Scientist: The target is the GntR-type helix-turn-helix domain of YdeF, an uncharacterized transcriptional regulator from Bacillus subtilis: KPIYKALAGQLEQDILNGVLLPGTKLPPQRELADYLDLNVSTISKAFKVCELKGLLSATVGSGTFVSYD

The starting binder is a nanobody: EVQLVESGGGLVQPGGSLRLSCAASGFTFSSSDMSWVRQAPGKGLEWIGRIKSDGSTNYNPSLKSLVTISRDNSKNTLYLQMNSLRAEDTATYYCAKDKGGLSIPLTILGIEYWGQGTTVTVSS

This is the structural model for those sequences.
Amino acid sequence: KPIYKALAGQLEQDILNGVLLPGTKLPPQRELADYLDLNVSTISKAFKVCELKGLLSATVGSGTFVSYD
Amino acid sequence: EVQLVESGGGLVQPGGSLRLSCAASGFTFSSSDMSWVRQAPGKGLEWIGRIKSDGSTNYNPSLKSLVTISRDNSKNTLYLQMNSLRAEDTATYYCAKDKGGLSIPLTILGIEYWGQGTTVTVSS
């Protein structure tokens, strides 16, 4: 199982279970990559999976936020 | 070497209460964020909550009414108080050290060291 899919799955679980509430601002992708010791591209792919599911939204200049579309 | 040793597990009747302890060593406990996680038989990991070094807590909303996490920095000990226990609370309970340094809880993803776990069985 690709690492980015596992990361996306955990983020989805935390969002759906209410650990990460709508409106929560996620750390910048580079910061999260450093924290998890992963490539930024892995974080970017995981965020994209969640965005396509309506769990995250990105706003240019403001960052990535938890959402329920 | 980081060590996390849980204790206090055992058999408890439904409706009962139990306090788990976790003895920590090998790192500066007073400056570390700590979590509890559980795993019911045949199920995945379920993050219970986190207590930061400043004493503030974040809880899994589905468990918030059942649990209280606390710490005693003078004893290097993390605690999990559980109340009104039900059969579905039967699980292995893990003490965990968070990596820390993020503004949001990453739950399982934020954990860098795990204890061996202590088993709680809720049954009559």

Numbering runs sequentially along each chain, without an antibody scheme. Where do they meet?

Colleague: Mostly at the binder's CDR3. Its L102, I104, P105, L106 and L109 cover a largely nonpolar target surface that includes L7, L20, P27, L32 and Y35. Binder T107 hydrogen-bonds to target Q10 and D14, while framework W47 and P61 rest against target V19. Every structure and effect on binding here is a computed prediction, not a measurement.

Scientist: The first step is T107S with I108L. Besides its hydrogen bonds, T107 lies against target D14 and V19, and I108 touches target Q10.

Colleague: The pair is predicted to be helpful and enters the parent sequence. S107 bonds to D14 through both side chain and backbone, and L108 still meets Q10. Binder P61 gains target N17, while G100 loses a backbone bond to target Y35. The smaller serine may let the loop settle against D14, though either substitution could be responsible.

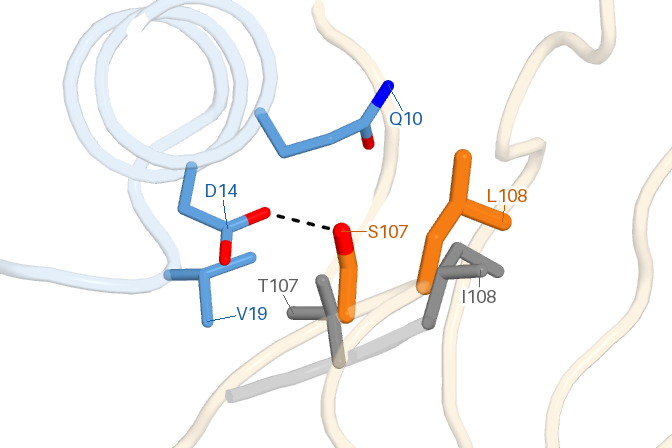
T107S and I108L beside target Q10, D14 and V19, with old side chains gray, new ones orange and target residues blue. In every panel, a dashed line is a polar contact in that particular model; a bond that most other predictions lack is treated as absent in the text.

Scientist: What about D33Y in CDR1 and K52Y in CDR2? Neither old residue has a steady target contact.

Colleague: They are predicted to be very harmful, so the parent sequence stays. No reliable pose emerges, and the contacts don't explain why.

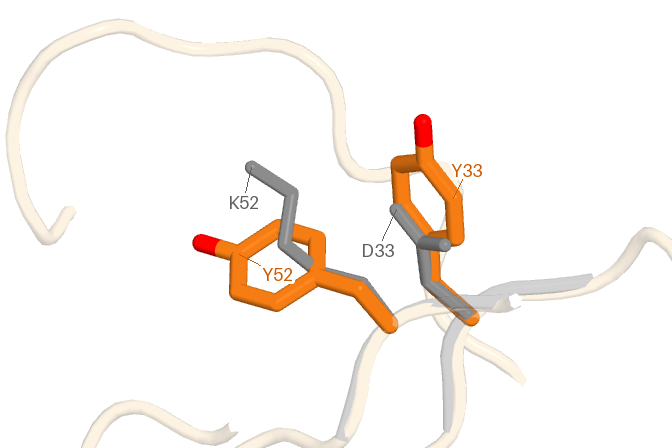
D33Y and K52Y, with the old binder laid onto the new pose.

Scientist: Suppose K52Y comes with S30G, at another CDR1 position off the interface?

Colleague: That is predicted to be neutral and isn't carried forward. Neither new residue engages the target, so Y52 seems tolerable in this company.

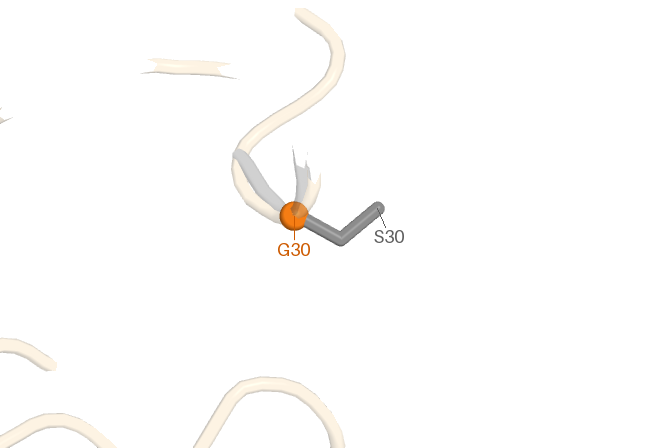
S30G, with the old binder overlaid on the new pose.

Scientist: In CDR3, G100 and G110 only graze target Y35. How do G100E and G110A fare?

Colleague: They are predicted to stabilize the complex, and both are kept. The new residues still just brush Y35, but binder K99 adds a backbone hydrogen bond to it. Replacing flexible glycines may steady the loop, though the two effects can't be separated.

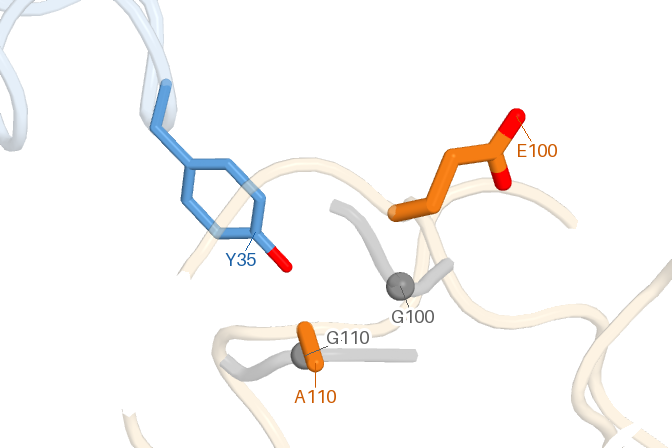
G100E and G110A near target Y35.

Scientist: Next is S30G with P105L. S30 has no steady partner, while P105 sits against target V19 and L20.

Colleague: This step is predicted to be strongly deleterious and is dropped. The binder can't be placed with confidence. Since S30G looked harmless earlier, suspicion falls on losing proline, whose ring may hold the loop's turn.

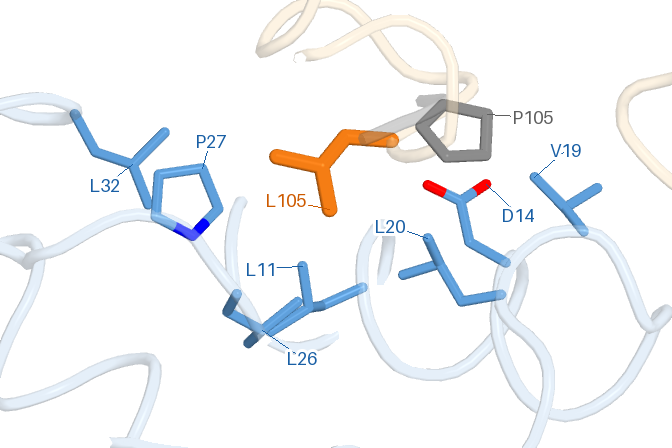
P105L among target L11, D14, V19, L20, L26, P27 and L32.

Scientist: And I104Q with S107N? I104 contacts target L20, T24 and P27, and in this parent sequence S107 bonds to both Q10 and D14.

Colleague: They are predicted to destabilize the complex severely, so neither stays. The pose is uncertain. Glutamine may be too polar for that nonpolar patch, or asparagine too large for serine's place.

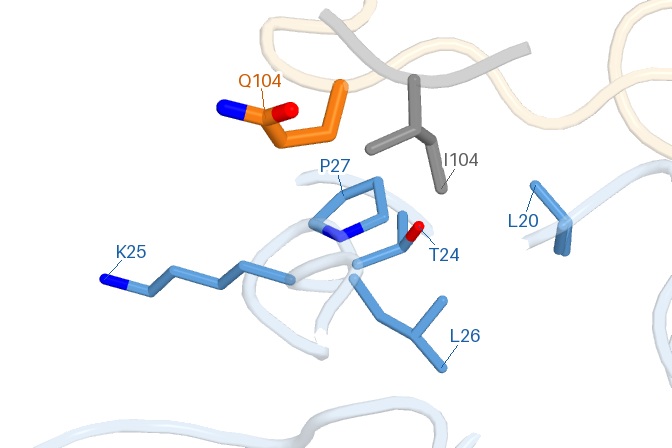
I104Q beside target L20, T24, K25, L26 and P27.

Scientist: What of L106Y with L108I? L106 lightly touches target L11, D14, V19, L20, L32 and Y35, and L108 leans on Q10.

Colleague: Predicted to be very harmful, and discarded. There is no dependable pose to inspect. Tyrosine might overfill the hollow around L106, while isoleucine, branched close to the backbone, might fit less well at 108.

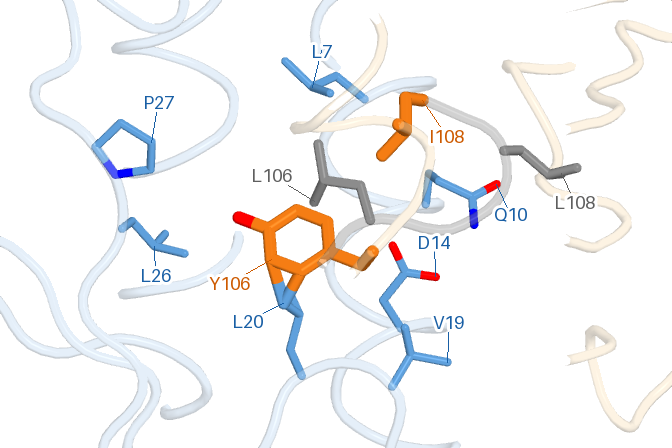
L106Y and L108I with target residues including Q10, D14, V19 and L20.

Scientist: Then S103G with L109I? S103 makes no lasting contact, and L109 nestles against target L7, Q10 and L11.

Colleague: The parent sequence holds, as these are predicted to be highly deleterious. The binding mode is unresolved. Glycine could loosen the loop, or isoleucine could sit poorly against that target helix.

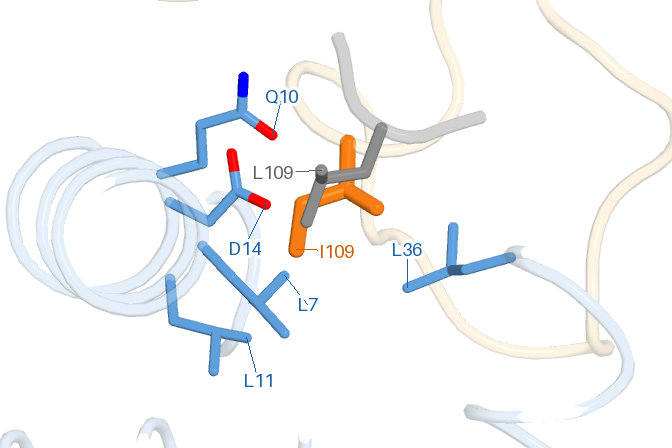
L109I near target L7, Q10, L11, D14 and L36.

Scientist: How about I104L with S107T? That alters the contact with target L20, T24 and P27, and the residue bonding to Q10 and D14.

Colleague: They are predicted to destabilize the complex greatly and aren't kept. L104 retains L20 and P27 but loses T24. T107 keeps the D14 bonds and touches V19 but loses the Q10 bond, and binder P105 leaves V19. Side-chain shape seems to matter even when the chemistry is similar.

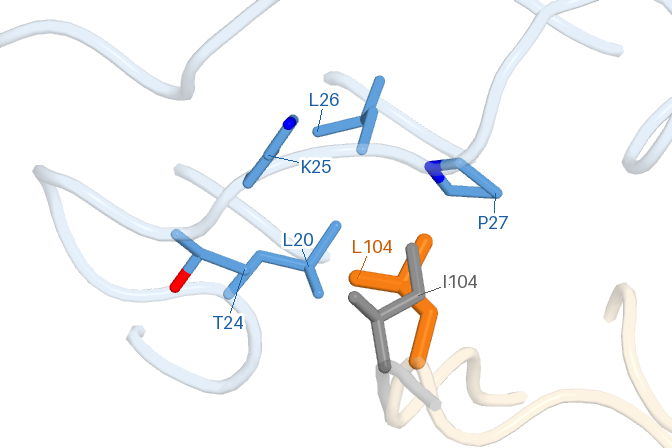
I104L alongside target L20, T24, K25, L26 and P27.

Scientist: Now K99M with L108Q. K99 lies against target Y35 and hydrogen-bonds with it, and L108 contacts Q10.

Colleague: This pair is predicted to be very harmful and is set aside. No trustworthy pose results. Methionine can't donate lysine's hydrogen bond to the Y35 backbone, which may matter, but the polar glutamine could also be responsible.

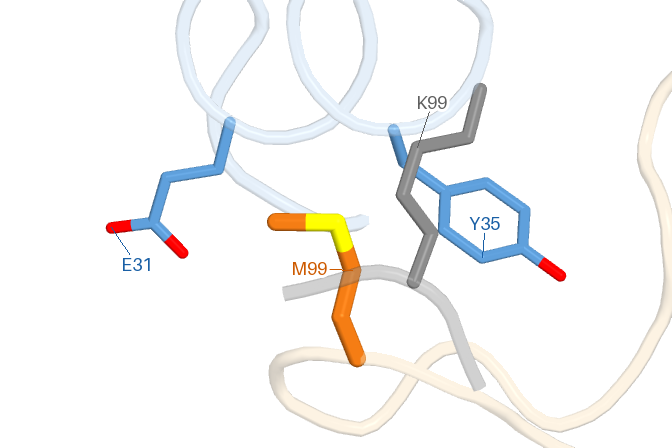
K99M near target E31 and Y35, with the old binder laid onto the new pose.

Scientist: What do D33Y and K52Y do in the current parent sequence? D33 and K52 still lack steady target contacts.

Colleague: Here they are predicted to be beneficial, and both are adopted. Neither tyrosine engages the target steadily, though binder P61 gains target G18. That hardly explains the reversal. The background now includes E100 and A110, so the effect may depend on CDR3, or reflect uncertainty in the prediction.

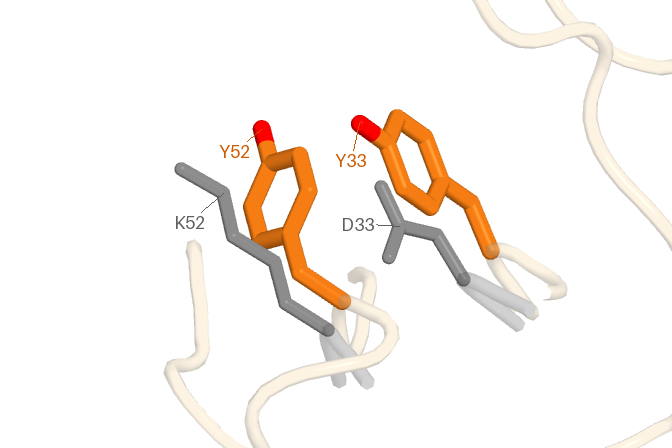
D33Y and K52Y, with no target residue close enough to be drawn.

Scientist: With those tyrosines present, what about I104L and S107T? I104 still meets target L20, T24 and P27, and S107 bonds to Q10 and D14.

Colleague: They are predicted to be harmful, though less so than before, and are left out. The T24 contact and Q10 bond vanish again, and binder L102 trades target L32 for E31. The repeated losses suggest that at least one of those interactions matters.

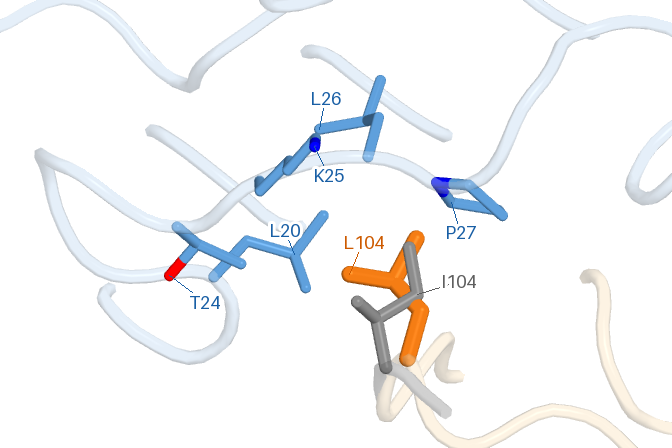
I104L with target L20, T24, K25, L26 and P27.

Scientist: And L108I with A110S? L108 rests on target Q10, while A110 skims Y35.

Colleague: The combination is predicted to be strongly deleterious and isn't retained. S110 gains a hydrogen bond to Y35, but I108 loses Q10, and binder L102 and I104 lose target L32 and P27, respectively. The new bond apparently can't offset the shifted packing.

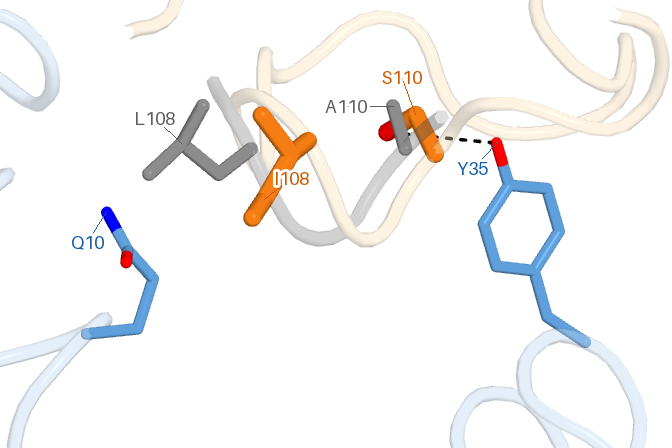
L108I and A110S near target Q10 and Y35.

Scientist: What happens with L102V and P105L? L102 spans target P27, L32 and Y35, and P105 covers V19 and L20.

Colleague: They are predicted to destabilize the complex sharply, leaving the parent sequence unchanged. The placement is unreliable. Valine may be too short to span that patch, although P105L, present in an earlier large setback, could be enough alone.

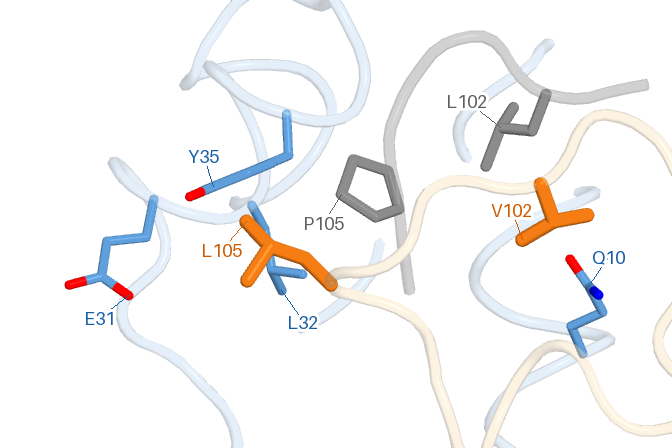
L102V and P105L near target Q10, E31, L32 and Y35, with the old binder overlaid on the new pose.

Scientist: And L102W with L108Q, changing that same contact and the one with target Q10?

Colleague: They are predicted to be very harmful, and neither is kept. No convincing pose appears. Tryptophan may be too bulky, but both steps containing L108Q fare badly, so the cause remains open.

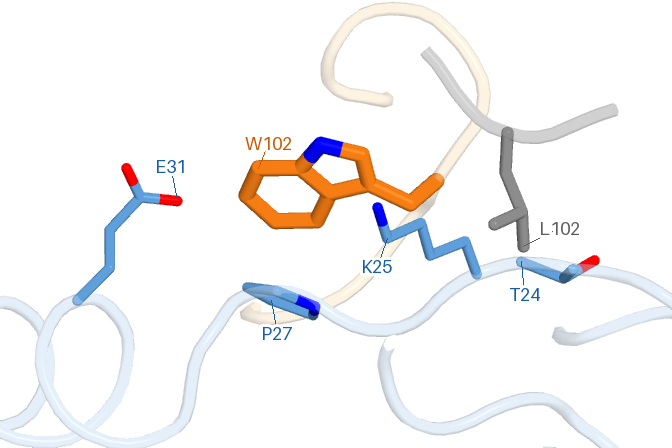
L102W near target T24, K25, P27 and E31, with the old binder laid onto the new pose.

Scientist: Which design is best overall?

Colleague: The one carrying D33Y, K52Y, G100E, T107S, I108L and G110A: EVQLVESGGGLVQPGGSLRLSCAASGFTFSSSYMSWVRQAPGKGLEWIGRIYSDGSTNYNPSLKSLVTISRDNSKNTLYLQMNSLRAEDTATYYCAKDKEGLSIPLSLLAIEYWGQGTTVTVSS

Together these substitutions are predicted to stabilize the complex greatly relative to the start, with moderate confidence in the modelled interface.

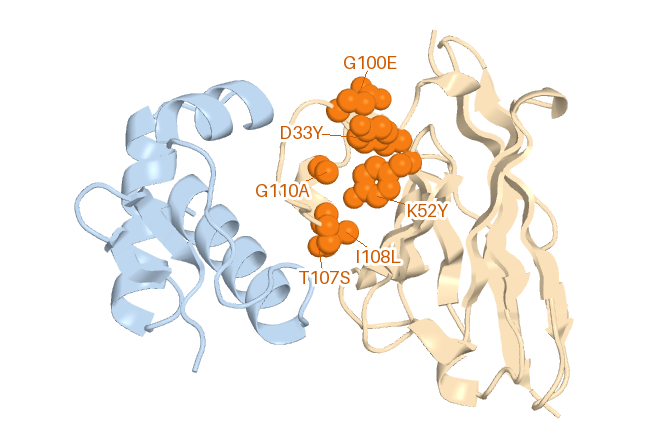
The final complex, with the target pale blue, the binder pale orange and side chains that differ from the start as orange spheres.

Scientist: So what does this target want from a binder?

Colleague: The predictions favor a CDR3 with closely fitted nonpolar side chains: L102 against target P27, L32 and Y35; I104 against L20, T24 and P27; P105 over V19 and L20; and L108 and L109 along the helix bearing Q10. They also favor two polar anchors, a small S107 bonding to target Q10 and D14, and K99 bonding to Y35. Framework W47 and P61 support the edge at target N17 to V19. Glutamate and alanine are jointly preferred to glycines at binder 100 and 110, and the paired tyrosines at 33 and 52 help only in that background.

The predictions argue against losing the proline, putting large aromatics at 102 or 106, or putting glutamine at 104 or 108. Even exchanging leucine and isoleucine deserves caution. Because the substitutions come in pairs, each preference at a single position remains an inference.